# Mutating a nanobody against a Pseudoalteromonas phosphatase

The target is a phosphotyrosine protein phosphatase from Pseudoalteromonas.

Target sequence: MNLLFICSQNKLRSPTAESIFSDLPNVNVRSAGLNNNAEIPLGVDDVVWAHYIFVMEQAQIKKLRTYFKKHLKEQRVICLGIPDDYEYMEPALIKLFKQKVPQYINA

Starting nanobody, numbered sequentially along the chain: DVQLVESGGGVVQPGGSLRLSCVASGYTLKDYTVGWYRQAPGKEREKVAHIRRGGYTYYADSAKGRFTISRDESKNTVYLQMNSLRPEDTAAYYCRAYLSSRGLYYWGQGTLVTVSS

Folding the sequences together gives this model.
Amino acid sequence: MNLLFICSQNKLRSPTAESIFSDLPNVNVRSAGLNNNAEIPLGVDDVVWAHYIFVMEQAQIKKLRTYFKKHLKEQRVICLGIPDDYEYMEPALIKLFKQKVPQYINA
Amino acid sequence: DVQLVESGGGVVQPGGSLRLSCVASGYTLKDYTVGWYRQAPGKEREKVAHIRRGGYTYYADSAKGRFTISRDESKNTVYLQMNSLRPEDTAAYYCRAYLSSRGLYYWGQGTLVTVSS
Repeated sequence: MNLLFICSQNKLRSPTAESIFSDLPNVNVRSAGLNNNAEIPLGVDDVVWAHYIFVMEQAQIKKLRTYFKKHLKEQRVICLGIPDDYEYMEPALIKLFKQKVPQYINA
Repeated sequence: DVQLVESGGGVVQPGGSLRLSCVASGYTLKDYTVGWYRQAPGKEREKVAHIRRGGYTYYADSAKGRFTISRDESKNTVYLQMNSLRPEDTAAYYCRAYLSSRGLYYWGQGTLVTVSS
């Protein structure tokens, strides 16, 4: 099961999710950013690889669809509603990811 | 082939220090998140610290203030400096390299740390 976490700069929110869920068995995790100056810029190969695409804010869904429209097919795109208010690996941010993400990937 | 080799483990008295090294071959560590994990007998493996590309670090509560993770890209090596060691730090210590752009990770074989009087 391939999980892709996206935020704007790939410095705080999406790398936190990656660090948490990359420790789990039976999932593959990537993270990327939508801004040109992101630490890891989102690529077409990431979008095609993903089964689940998690964004942090609704504006990121719009940007994702604008730039990657023809590569978004059967992936589930989910907005977690996590504002840009957290530091990397902040305990409150970790708790939010652990509350929100498992409901989509546990079957 | 990709390999990670840990070293620097040993026996030390409480309050002592050790520096663990994780050396990579077959690839360059600069683009990886490199972490140290430990497993005491009868316990689950737990994360101790990691260093992400861009220099961002994480420490578990048990390591904060005592352990420092660092990267030397010229030597393709990640270090864990462990100070003020306690008997509860006794474990096998493992290095993991995780390449987030590919969703791939590699484990080392481990190095043993024993803290006893």

Every structure and every verdict on binding here comes from computation rather than experiment.

## Tyr56Lys and Tyr98Val

Together, Tyr56Lys and Tyr98Val are predicted to diminish binding. In the starting nanobody, our first template, CDR2's Tyr56 rests against the target's Tyr88. CDR3's Tyr98 lies on the target's Glu18 and Ser22 and hydrogen bonds to its Val29 backbone. The mutant has no reliable pose, and either lost ring could be responsible.

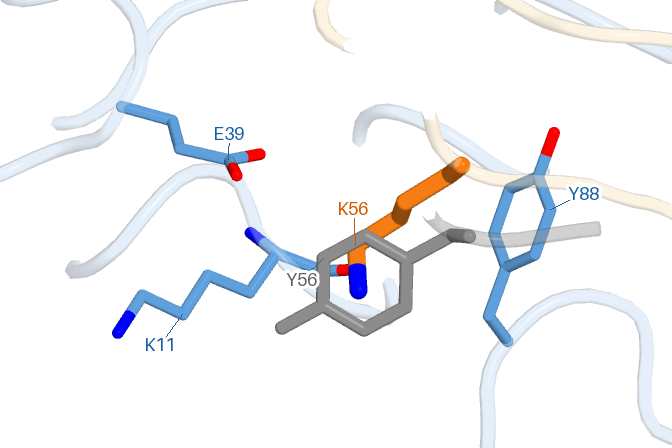
Tyr56Lys beside the target's Lys11, Glu39 and Tyr88, with the old side chain gray, the new one orange and target residues blue. Throughout, dashed lines are the polar contacts of just the one model drawn; some don't hold up in repeat predictions, and the text doesn't count them.

## Ser100Arg and Ser101Gly

The CDR3 pair Ser100Arg and Ser101Gly is predicted to boost binding greatly. Ser100 only leans on the target's Glu18. Arg100 forms salt bridges with both Glu18 and Glu39, hydrogen bonds to Asn10 and Ser31, and packs against Pro15 and Ile40. A long, positive side chain seems well suited to this acidic patch, though Gly101, which only grazes the target, may help by letting the loop bend.

In CDR2, Arg52 takes over the salt bridge to the target's Glu39 from Arg53, and shifts its backbone hydrogen bond from the target's Asn10 to Lys11. This mutant becomes the template.

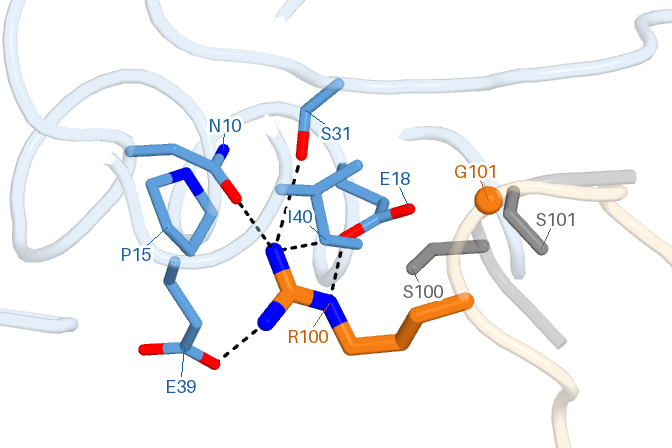
Ser100Arg and Ser101Gly with the target's Asn10, Pro15, Glu18, Ser31, Glu39 and Ile40.

## Tyr98Ser

For Tyr98Ser alone, the predicted effect is strongly negative. The mutant cannot be placed with confidence. Serine keeps a hydroxyl but is probably too small to cover the target's Glu18 and Ser22 or reach the Val29 backbone as tyrosine does. The template keeps Tyr98.

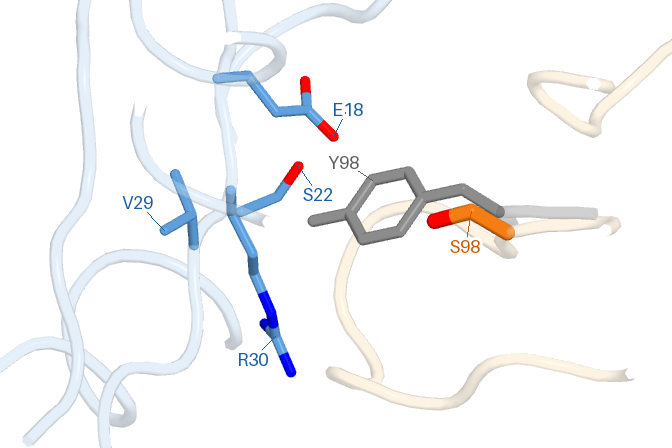
Tyr98Ser near the target's Glu18, Ser22, Val29 and Arg30.

## Arg52Asn and Arg102Lys

Combining Arg52Asn with Arg102Lys is predicted to diminish binding sharply. Besides its links to the target's Glu39 and Lys11, Arg52 packs against Pro15 and Tyr88, and short, neutral asparagine is unlikely to do all that. CDR3's Arg102 sits near the target's like-charged Arg30, and lysine retains that charge. No dependable pose emerges to separate the two effects.

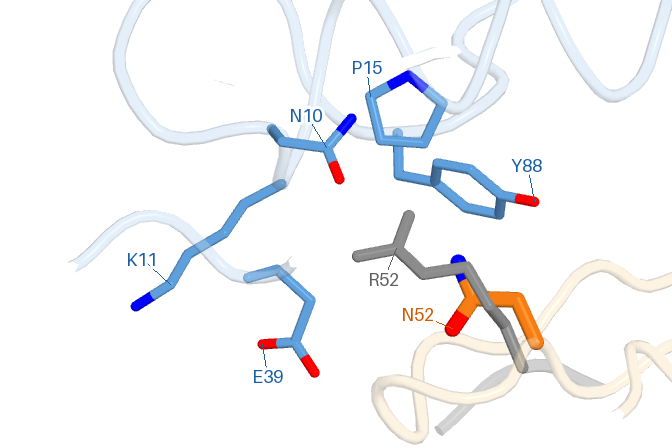
Arg52Asn among the target's Asn10, Lys11, Pro15, Glu39 and Tyr88.

## Arg100Lys and Gly101His

With Arg100Lys and Gly101His, the predicted effect is heavily negative, and the pose is uncertain. Lysine stays positive but lacks the broad guanidinium group that lets Arg100 engage the target's Asn10, Glu18, Ser31 and Glu39 at once. Histidine might also crowd a spot where glycine just skims the surface.

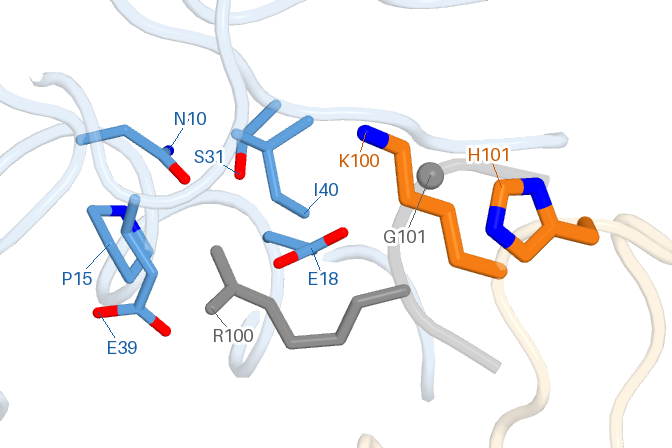
Arg100Lys and Gly101His laid onto the template's pose, with the target's Asn10, Glu18, Ser31 and Glu39.

## Arg53Ser and Tyr56Asn

Two CDR2 mutations, Arg53Ser and Tyr56Asn, are predicted to diminish binding substantially. Arg53 now only brushes the target's Glu39, so losing Tyr56's ring against the target's Tyr88 looks the likelier cause. Without a trustworthy pose, that remains a guess.

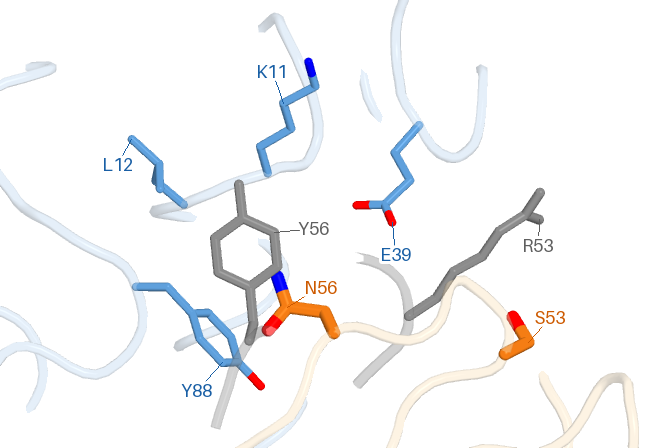
Tyr56Asn and Arg53Ser beside the target's Lys11, Leu12, Glu39 and Tyr88.

## Arg52Lys and Tyr56Arg

The predicted effect of Arg52Lys with Tyr56Arg is strongly negative, and no convincing complex appears. Lys52 could in principle still pair with the target's Glu39, but may not match arginine's packing and backbone hydrogen bond. Arg56 swaps an aromatic ring for a positive charge near the target's Lys11, which could be unfavorable too.

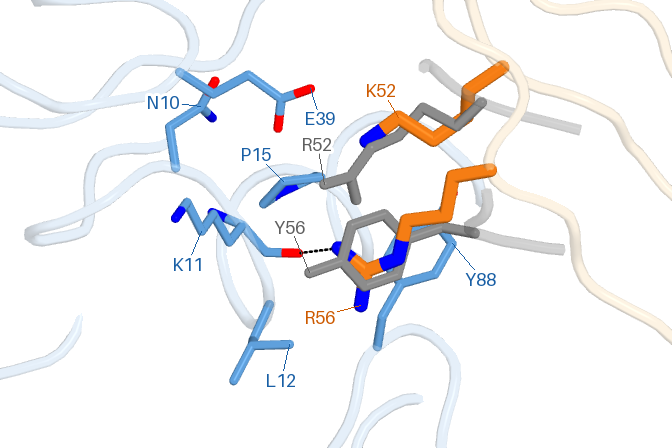
Arg52Lys and Tyr56Arg with the target's Lys11, Pro15, Glu39 and Tyr88.

## Arg53Asn and Arg96Gln

Pairing Arg53Asn with Arg96Gln is predicted to diminish binding by a wide margin. Asn53 grazes the target's Glu39 much as arginine does. In CDR3, however, Arg96 forms a salt bridge with the target's Asp23 and hydrogen bonds to the side chain and backbone of Ser22, while neutral Gln96 holds no lasting contact. That points to position 96 as the main loss. The nanobody's Arg100 also slips off the target's Pro15.

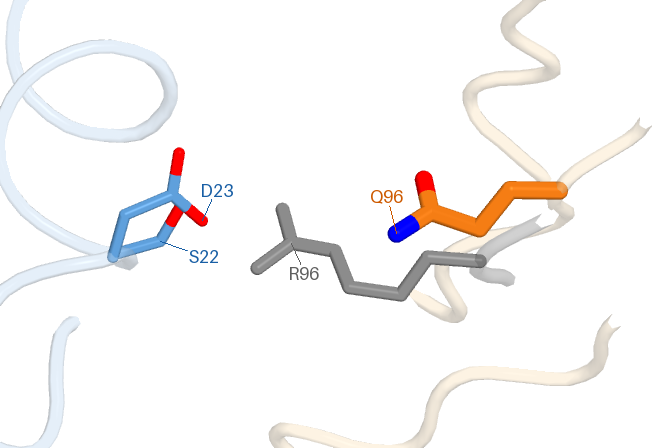
Arg96Gln next to the target's Ser22 and Asp23.

## Arg52Tyr and Arg96Lys

For Arg52Tyr plus Arg96Lys, the predicted effect is large and negative. Tyrosine cannot form Arg52's salt bridge with the target's Glu39, and lysine may struggle to hold the target's Ser22 and Asp23 together as Arg96 does. The modelled pose is too uncertain to check either idea.

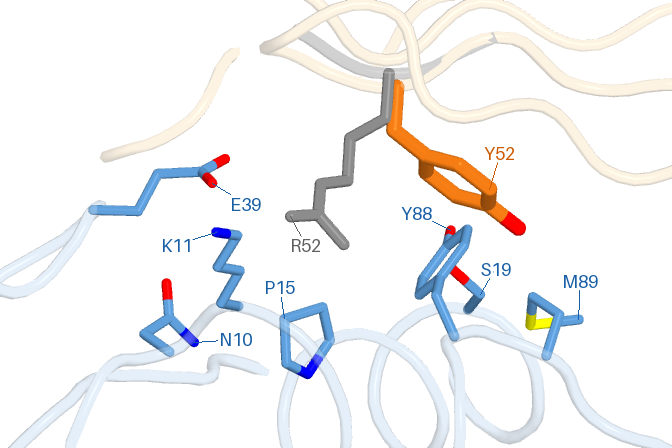
Arg52Tyr laid onto the template's pose, near the target's Lys11, Pro15, Glu39 and Tyr88.

## Tyr56Ile and Tyr98Pro

Tyr56Ile and Tyr98Pro together are predicted to diminish binding severely, leaving no reliable pose. Branched isoleucine may fit the target's Tyr88 less well than a flat ring. Proline gives up Tyr98's reach across the target's Glu18 and Ser22, and could distort CDR3's backbone.

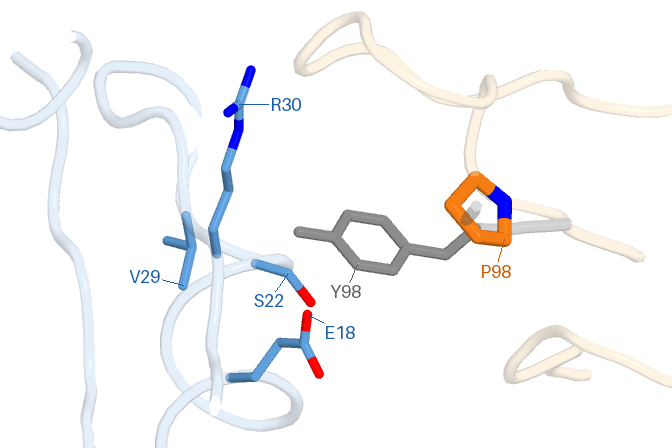
Tyr98Pro laid onto the template's pose, with the target's Glu18, Ser22, Val29 and Arg30.

## Thr33Val and Tyr98Leu

With Thr33Val and Tyr98Leu, the predicted effect is positive. CDR1's Thr33 has no stable contact, and Val33 just touches the target's Ser19. Leu98 still packs against the target's Ser22, while giving up tyrosine's contacts with Glu18 and Val29. Leucine may offer nonpolar reach that valine, serine and proline lack, although its contribution cannot be separated from Val33's.

Elsewhere, the nanobody's Arg52 gains packing against the target's Lys11, Tyr56 against Leu12, and Arg102 forms a salt bridge with Asp46. Both mutations enter the template.

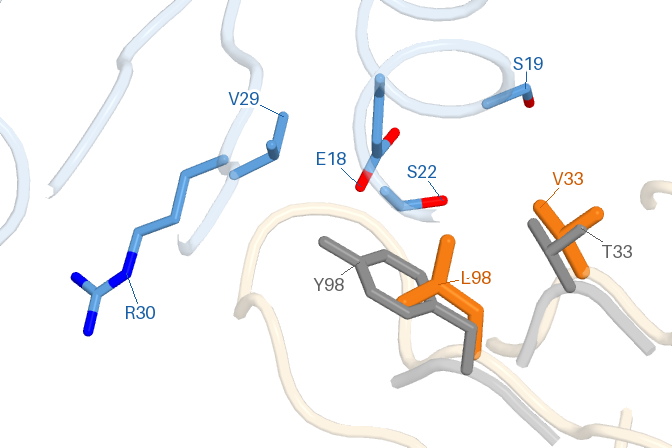
Tyr98Leu and Thr33Val with the target's Glu18, Ser19, Ser22, Val29 and Arg30.

## Tyr56Phe and Leu98Asn

Introducing Tyr56Phe and Leu98Asn is predicted to diminish binding. Phe56 keeps tyrosine's packing against the target's Leu12 and Tyr88 and adds Lys11. Asn98 trades packing on the target's Ser22 for a hydrogen bond to it.

The nanobody also loses Arg52's packing on the target's Lys11, Arg100's on Glu18, and a backbone hydrogen bond from Gly103 to Val29. Since the ring at 56 holds its contacts, the polar residue at 98 is the more plausible cause.

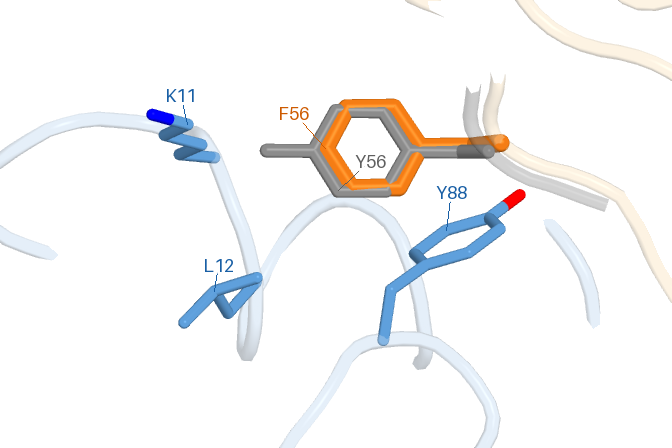
Tyr56Phe against the target's Lys11, Leu12 and Tyr88.

## His50Lys

On its own, His50Lys is predicted to diminish binding greatly. CDR2's His50 hydrogen bonds to the target's Tyr88 and packs against Met89. Lys50 turns instead to hydrogen bond with Ser19 and form a salt bridge with Asp23.

The nanobody's Leu98 and Tyr105 gain packing on the target's Glu18 and Ser22, respectively, but the Arg52–Lys11, Arg102–Asp46 and Gly103–Val29 contacts with the target disappear. A new salt bridge apparently cannot repay these losses, perhaps because the nanobody's Lys47 and Arg96 already serve Asp23.

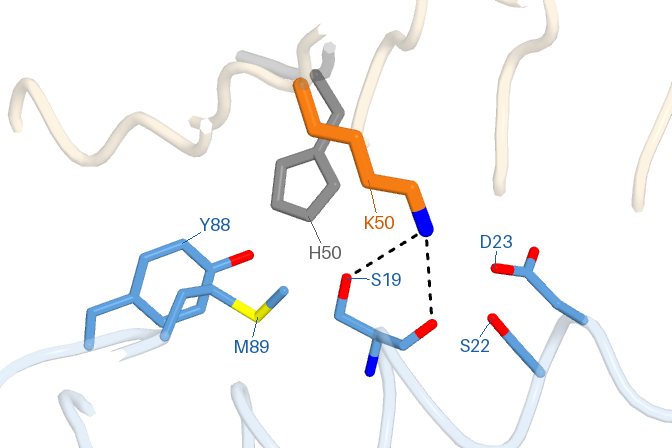
His50Lys with the target's Ser19, Ser22, Asp23, Tyr88 and Met89.

## Arg96Leu and Leu99Phe

The predicted effect of Arg96Leu and Leu99Phe is steeply negative, with no credible pose. Leucine can neither pair with the target's Asp23 nor hydrogen bond to the Ser22 backbone as Arg96 does. Leu99 hardly meets the target's Glu18, so Phe99's part is unclear.

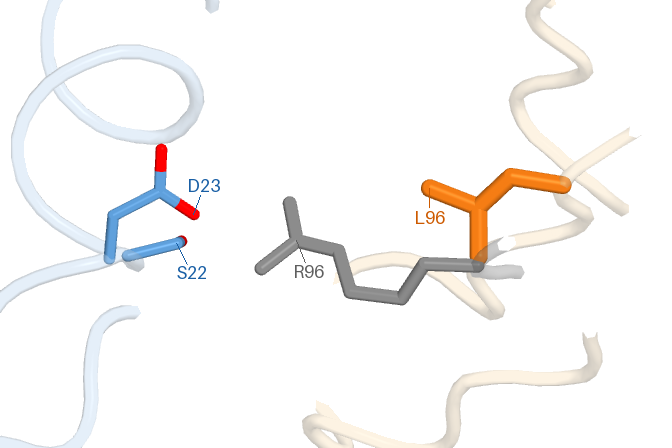
Arg96Leu beside the target's Ser22 and Asp23.

## Tyr56Gly and Leu98Asp

Tyr56Gly with Leu98Asp is predicted to diminish binding considerably, and the mutant finds no settled position. Glycine removes the side chain covering the target's Leu12 and Tyr88. Aspartate replaces leucine's packing on the target's Ser22 with a negative charge that nearby Glu18 could repel.

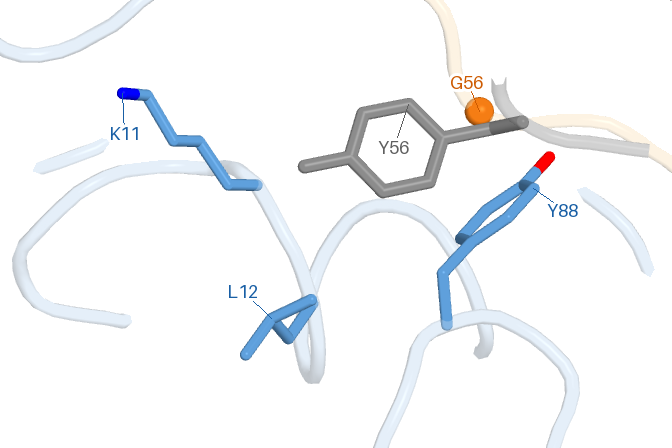
Tyr56Gly near the target's Lys11, Leu12 and Tyr88.

## Thr28Ser

In CDR1, Thr28Ser is predicted to boost binding. Neither threonine nor serine makes steady contact with the target, so direct contacts do not explain the gain. The nanobody's Arg100 adds a hydrogen bond to the target's Asn10 backbone, and Gly101 pairs backbone to backbone with Ser31, while Arg52 loses its packing on Lys11. An indirect adjustment of the loops is possible. Ser28 joins the template.

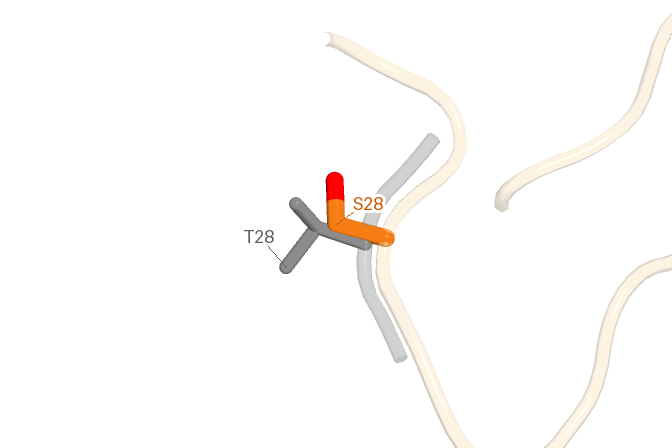
Thr28Ser, with no target residue close enough to be drawn.

## His50Gln and Arg100Lys

For His50Gln with Arg100Lys, the predicted effect is strongly negative. Gln50 still hydrogen bonds to the target's Tyr88 and adds Ser19, but no longer packs against Met89. Lys100 holds the target's Asn10, Pro15 and Glu39 while losing Glu18, Ser31 and Ile40, suggesting that charge alone cannot replace arginine.

Gly101's backbone bond to the target's Ser31 also goes, and Arg96 shifts its hydrogen bond from the backbone of the target's Ser22 to the side chain. Either mutation could contribute to the decline.

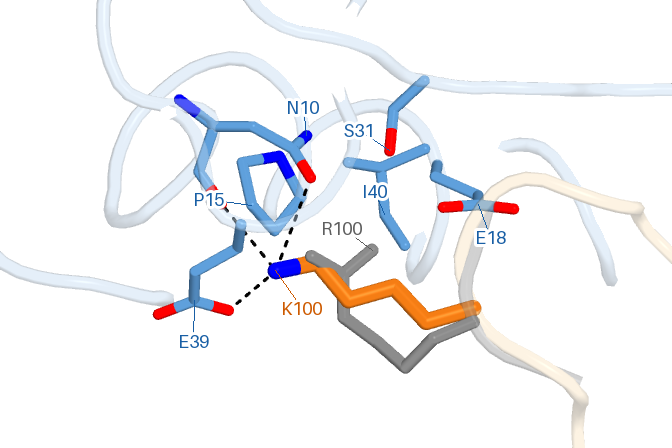
Arg100Lys with the target's Asn10, Pro15, Glu18, Ser31, Glu39 and Ile40.

## What this target wants from a binder

The best design carries Thr28Ser, Thr33Val, Tyr98Leu, Ser100Arg and Ser101Gly. It has a confidently modelled interface and is predicted to bind far better than the starting nanobody.

Final sequence: DVQLVESGGGVVQPGGSLRLSCVASGYSLKDYVVGWYRQAPGKEREKVAHIRRGGYTYYADSAKGRFTISRDESKNTVYLQMNSLRPEDTAAYYCRALLRGRGLYYWGQGTLVTVSS

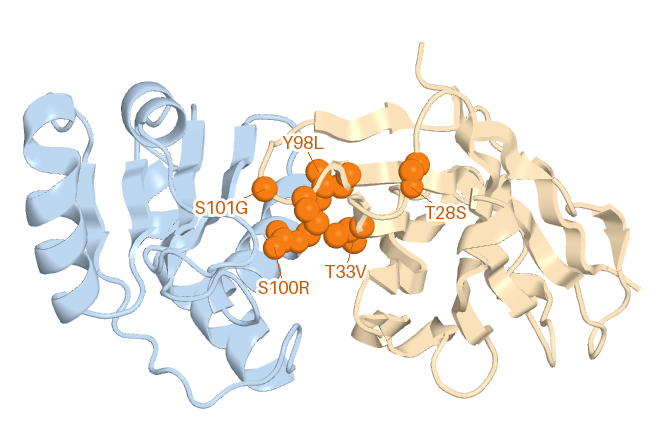
The final complex, with the target pale blue, the nanobody pale orange and the side chains that differ from the start as orange spheres.

The predictions favor arginines that combine salt bridges with hydrogen bonds. The nanobody's Arg100 spans the target's Glu18 and Glu39, Arg52 also engages Glu39, and Arg96 holds Ser22 and Asp23, supported at Asp23 by framework residues Tyr37 and Lys47. Next to Arg100, Gly101 and Gly103 bond through their backbones to the target's Ser31 and Val29, and Arg102 reaches Asp46.

Around the target's Leu12, Tyr88 and Met89, the models favor rings: His50, Tyr56 and Tyr58, though the last is never varied. At nanobody position 98, they favor a sizeable residue packed against the target's Ser22, either tyrosine or, alongside Val33, leucine.

The predictions argue against small, polar or proline residues at 98, lysine at 50, and removing the ring at 56. They also discourage replacing the arginines at 52, 96 or 100, even with lysine. Most of these warnings come from paired mutations, so they are firmest for Tyr98Ser and His50Lys, each tested alone.